Substitutions in a minibinder against a Reichenbachiella sigma-70 factor

The starting design was a 67-residue minibinder that laid two helices and a tail loop against a largely helical surface of the RNA polymerase sigma-70 factor from Reichenbachiella sp. All structures and all gains, losses and ties described here were computed, not measured.

Target: MKPEERIIIQELKKGNQVVFEHLFKTYYSGLVRFSEGILFDPFMAEDEVQQLFIYVWENVRKLEINTSLKAYLYQATRNRCLNRLKSIHVYDKNKILYREGILNSGELEYVEDEKTHQAIQAALKQLPDQQQQIARLKYLEGKKYAEVADVLNISVNTVKTQLSRAKAGLRKIMGRTLTCLLLILGL

Starting binder: DEERERLFDFLFEVAWEAYEPIVRRRVEEFRESGPTEEEAEEFEERIRRYFRIAFRQLLSRGRGLFS

The predicted pose of the binder on its target:
Amino acid sequence: MKPEERIIIQELKKGNQVVFEHLFKTYYSGLVRFSEGILFDPFMAEDEVQQLFIYVWENVRKLEINTSLKAYLYQATRNRCLNRLKSIHVYDKNKILYREGILNSGELEYVEDEKTHQAIQAALKQLPDQQQQIARLKYLEGKKYAEVADVLNISVNTVKTQLSRAKAGLRKIMGRTLTCLLLILGL
Amino acid sequence: DEERERLFDFLFEVAWEAYEPIVRRRVEEFRESGPTEEEAEEFEERIRRYFRIAFRQLLSRGRGLFS
Repeated sequence: MKPEERIIIQELKKGNQVVFEHLFKTYYSGLVRFSEGILFDPFMAEDEVQQLFIYVWENVRKLEINTSLKAYLYQATRNRCLNRLKSIHVYDKNKILYREGILNSGELEYVEDEKTHQAIQAALKQLPDQQQQIARLKYLEGKKYAEVADVLNISVNTVKTQLSRAKAGLRKIMGRTLTCLLLILGL
Repeated sequence: DEERERLFDFLFEVAWEAYEPIVRRRVEEFRESGPTEEEAEEFEERIRRYFRIAFRQLLSRGRGLFS
């Protein structure tokens, strides 16, 4: 731990409100953005970060901060967000449905849906043309493999092979997104 | 819009299929803690539902989808 962080912790233990306000202003926005990446809910993200700072203010004397103060705050925030997700999934089915309703309502969700569609289209456009055609015929138009094969005048085996390659390509394109999902699930 | 949702469902299934074995292992660990088969199935469905919401939100933010 850096010496300046040790001083900050000692001042917090003394109840130094000025130091606490500085800590809050320094890390709040970063922790909220980090929490939004886990919770995907700006309201819940701010709530968890606010609760973390309240917890720190009330319990700093009991805290064992052996690494950096920044690392502690981010790790504690991650743990709170993951626990909140687990709590919602395990013990409150009605709250999960309520959160889904909130996420799908309002003007902000419409903007996010358009960005989602644009991201999907951009990912598809990175595939070779034949793979794009196969994916669109199969999944947008609901055609069976044989029907796709007939439309494109190729074998059913070629349709299956090219679709498998399309899925592999999409996984590479989505690599960062998939990594984020693994972290969120605690896997 | 049905077309947009079908495209989303396609990408979601691609993502889910890539991580389904990992999720299945997580569900098995949950089952070993004492829940019934029905509780384990509900847990997996909740994970899948949450994964779907999180996936949609990540796509909407544009972060890390494209290098």

On binder helix 1, L7, F10, L11 and V14 covered a nonpolar stretch that included target I120, L124, L170 and M174, while E17 paired with target K167 and R171. On helix 2, F51, F55 and L58 gathered around target L181. The tail's F66 rested against target A119, A123 and I173. Each mutant was made from the current lead, initially this design, and compared with it.

I53A+F55V+L58I was predicted to bind worse and was dropped. Binder I53 had made no steady contact, but F55 had touched target M174, T177 and L181, and L58 had touched T177, C180 and L181. The mutant could not be placed reliably. Beta-branched side chains may have suited this helix poorly, though no substitution was isolated.

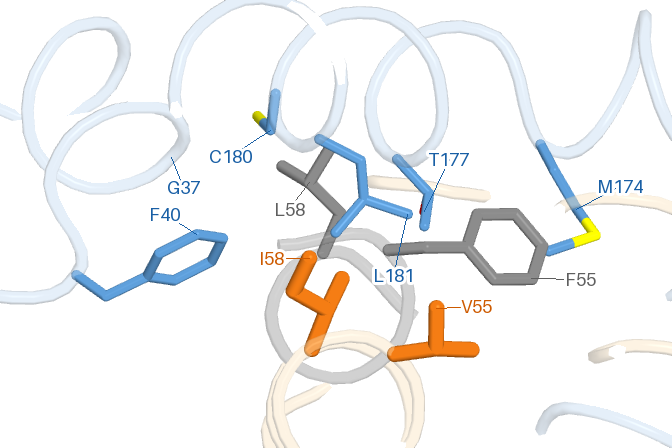
L58I and F55V near target M174, T177, C180 and L181, with old side chains gray, new ones orange and target residues blue. Each close-up shows one of several predicted models, with close polar atoms joined by dashes; the description keeps to bonds found in a majority of the models.

F8M+R49E+Y50E probably impaired recognition severely, according to the model, and was discarded. Binder F8 had leaned on target I120 and Y50 on L85, while R49 had no lasting partner. The substitutions removed two aromatic rings and made helix 2 more acidic, but without a dependable pose the cause remained open.

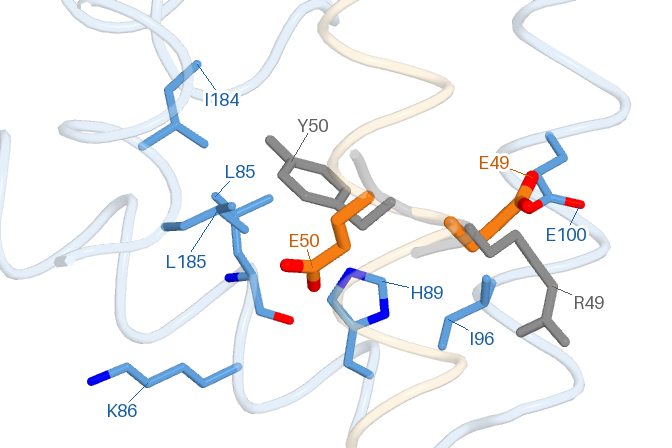
Y50E and R49E overlaid on the earlier pose, near target L85, K86, H89 and L185.

With A18L in place, the modelled binder held the target about as well as before. Leucine met target R171 just as alanine had, so the extra bulk found no new partner. Alanine stayed.

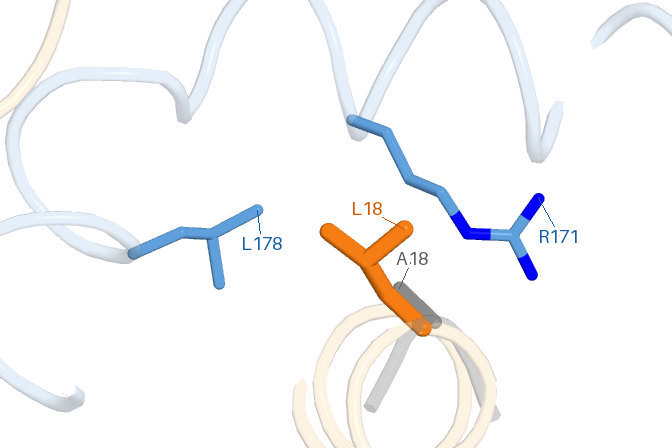
A18L beside target R171 and L178.

I22V did not alter predicted binding and was not kept. The pose moved, yet valine still reached target L187, suggesting that isoleucine's extra carbon mattered little.

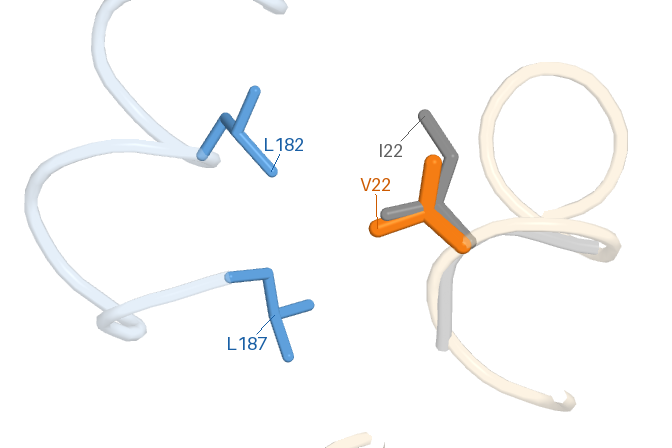
I22V beside target L182 and L187.

Y19L was expected to strengthen the complex and became the current lead. Like tyrosine, leucine lay against target L178 and L182. The binder shifted, bringing its I22 onto target L182 and Y50 onto L185, while R6 stopped packing against L140. A smaller, wholly nonpolar side chain plausibly nested better among the target's leucines.

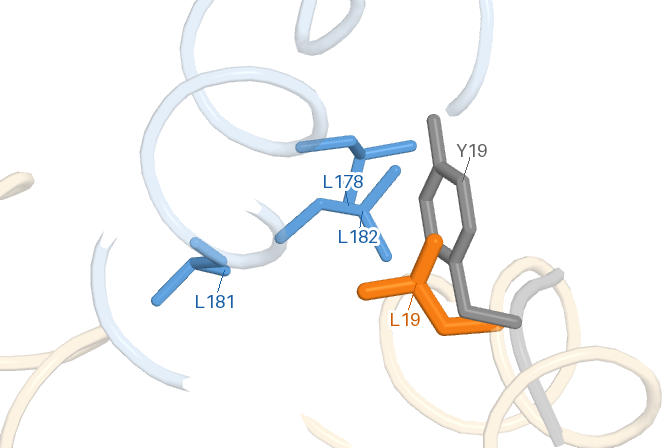
Y19L among target L178, L181 and L182.

The computed outcome of L11Y+I22E was no real change, so the current lead stood. Binder L11 had touched target I120, and tyrosine extended this to A123, L170 and M174. At binder position 22, glutamate kept target L182 but lost L187. Position 11 evidently had room for a ring, though a benefit there could have been offset by placing a charge beside leucine.

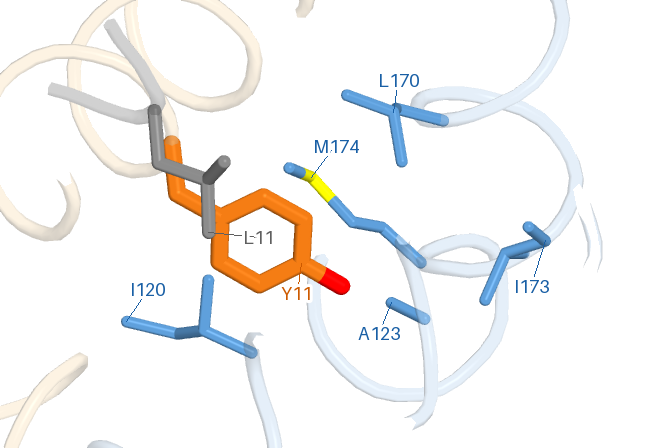
L11Y near target I120, A123, L170 and M174.

F10L+F51M came out ahead in the predictions and was adopted. Binder L10 retained target Y139, K167 and L170 while giving up A135, and M51 preserved the phenylalanine's contacts with target L181 and L185. In the shifted pose, binder R6 reached target Y139 and L19 reached L181. Slimmer side chains may have let the helices settle better, but the credit could not be divided.

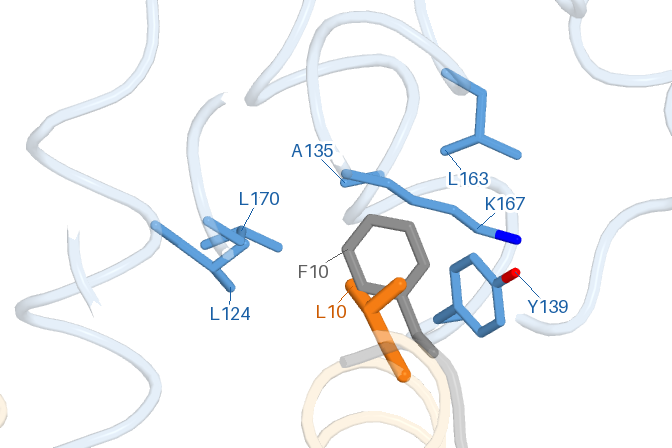
F10L near target A135, Y139, K167 and L170.

R6Q+L11E+L59F very probably weakened recognition, with a large predicted loss, and was rejected. Binder R6 had rested on target Y139, L11 on I120, L170 and M174, and L59 on T116 and A119. No trustworthy pose emerged. Burying glutamate in the nonpolar site of L11 was the likeliest cause, although either companion could have contributed.

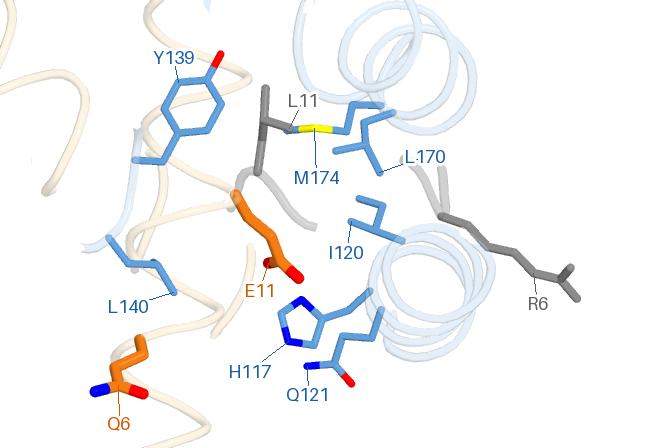
L11E and R6Q near target I120, Y139, L140, L170 and M174.

With R4T+I22A+Y50D, the binder was predicted to hold the target better, and this mutant became the current lead. Binder T4 traded arginine's salt bridge to target E114 for a hydrogen bond to H117, against which it still packed. A22 only grazed target L182 and L187, and D50 gave up tyrosine's contact with target F40 and merely brushed L185. Elsewhere, binder R6 regained target L140, and D1 came near the like-charged D113. The new hydrogen bond may have helped, and large side chains at 22 and 50 appeared dispensable.

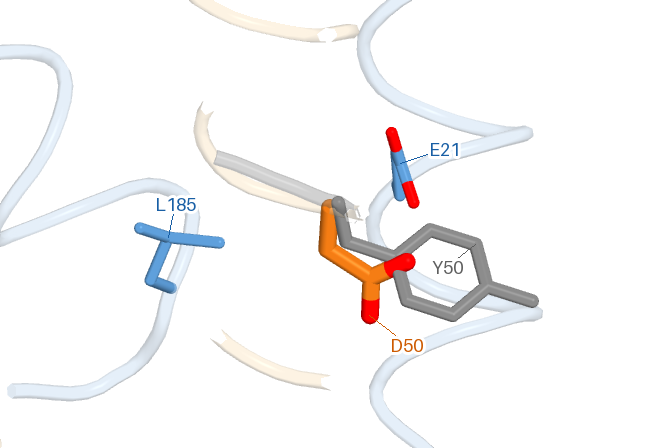
Y50D with target E21 and L185.

D1Y+A54G+L59K sharply reduced predicted binding and was set aside. Binder D1 had been near target D113, A54 against I184 and L59 against T116. The mutant had no reliable placement. Glycine could have loosened helix 2 while removing a contact, and lysine put a charge where leucine had packed, but neither was tested alone.

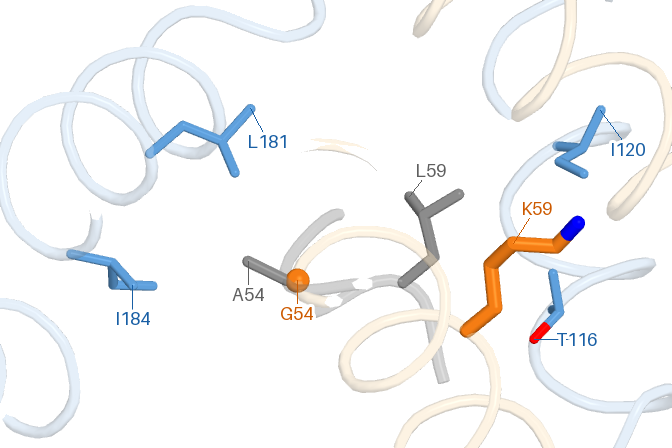
L59K and A54G overlaid on the earlier pose, near target T116, I120, L181 and I184.

R6Y+F55M+L58M was expected to weaken the complex and was not retained. Binder Y6 lay on target Y139 and L140 but lacked arginine's hydrogen bond to the L140 backbone. M55 lost target T177, and M58 lost C180 and I184. As the pose shifted, binder L7 also left target L140. The missing hydrogen bond and thinner packing at position 58 were both plausible causes.

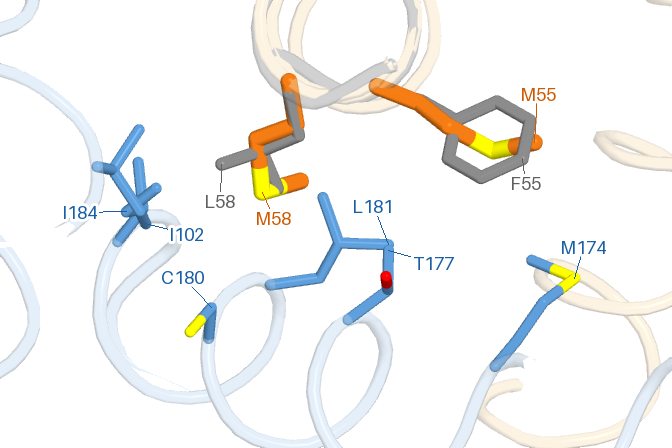
L58M and F55M near target M174, T177, C180, L181 and I184.

The modelled outcome of D1S+F55L+S60R was a gain in binding, and all were carried forward. Binder S1 made no steady contact but removed the charge near target D113. L55 kept only target L181, and R60, like serine, just skimmed K115 and T116. The binder moved, its E3 reaching target H117 and L59 reaching A119. Relief of repulsion or better seating could have outweighed the lost contacts of F55.

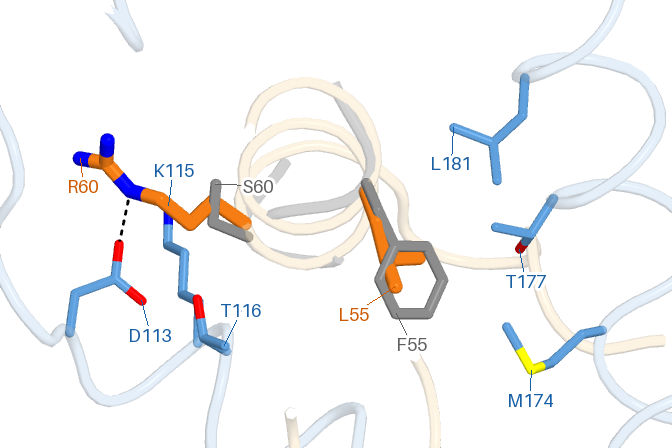
F55L and S60R near target K115, T116, M174, T177 and L181.

F8L+Q57E scored level with the current lead in predicted binding and was not adopted. Binder L8 packed against target I120, which phenylalanine had by then only grazed. E57 faintly touched target L85 and H89, where glutamine had no steady partner. Binder E17 gained a salt bridge to target K167 while L19 lost L178, perhaps an even trade.

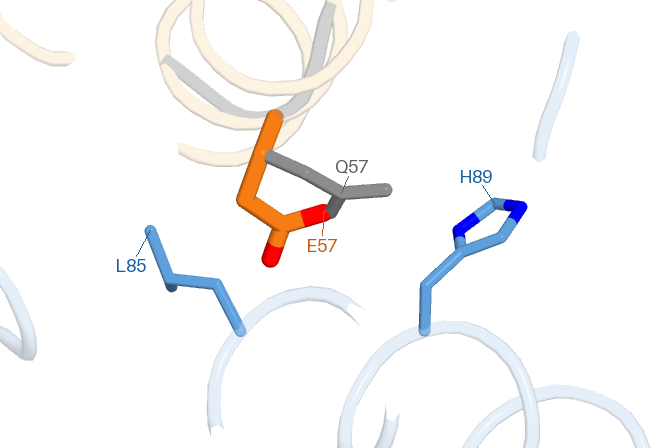
Q57E near target L85 and H89.

F8M probably left recognition intact, per the model, and phenylalanine stayed. Methionine reached target T116 and I120, while binder L19 again lost target L178. This tolerance suggested that the earlier loss with F8M+R49E+Y50E arose on helix 2, though the background had since changed.

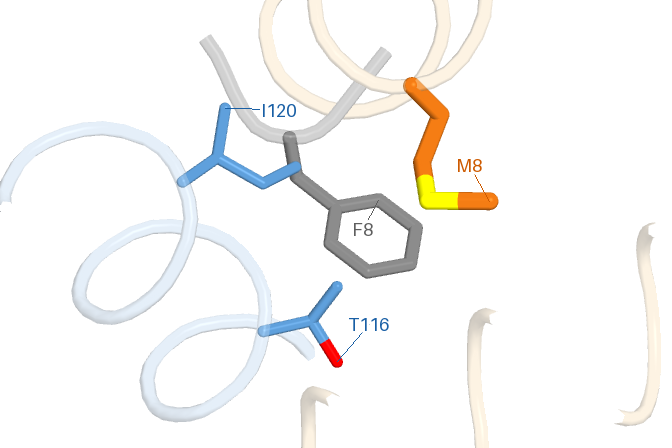
F8M beside target T116 and I120.

With L59I in place, predicted binding was about the same, and leucine was retained. Isoleucine kept target T116 but lost A119 and I120. New links from binder E17 to target K167 and from the G64 backbone to T177 may have compensated.

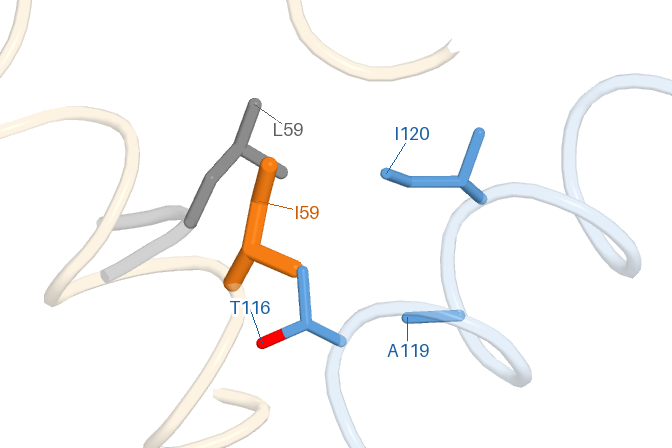
L59I near target T116, A119 and I120.

The best design overall carried D1S+R4T+F10L+Y19L+I22A+Y50D+F51M+F55L+S60R. It was predicted to bind far better than the start, with a confidently modelled interface.

Final binder: SEETERLFDLLFEVAWEALEPAVRRRVEEFRESGPTEEEAEEFEERIRRDMRIALRQLLRRGRGLFS

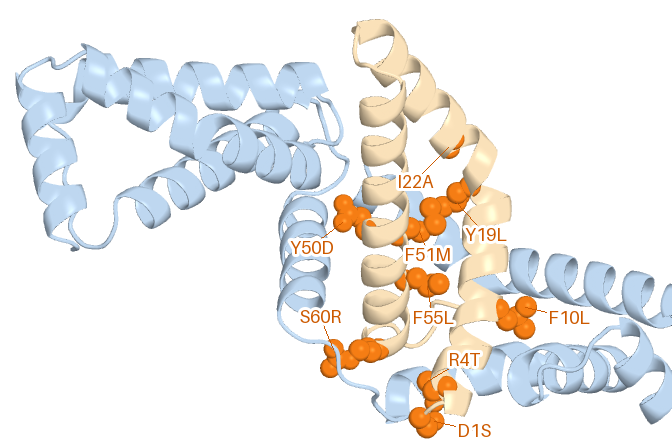
The whole final complex, with the target pale blue, the binder pale orange and side chains that differ from the start as orange spheres.

The predictions favored a nonpolar core of mostly medium-sized side chains. Binder L7, L10, L11 and V14 covered target I120, L124, L170 and M174, while L19, M51, A54, L55 and L58 covered the stretch from target L178 to L185. Binder L59 and F66 met the surface around target A119. Leucine in place of an aromatic ring recurred in improved mutants, though only Y19L was isolated. At the rim, the favored design used polar partners: binder T4 for target H117, R6 for the L140 backbone, and E13 for Y139 and K167. Binder positions 8, 18 and 22 were tolerant, and added contacts alone did not ensure a gain. On evidence from combined substitutions, the predictions argued against charge at binder 11 or 59, glycine at 54, replacing R6 or L58, and perhaps an acidic residue near target D113.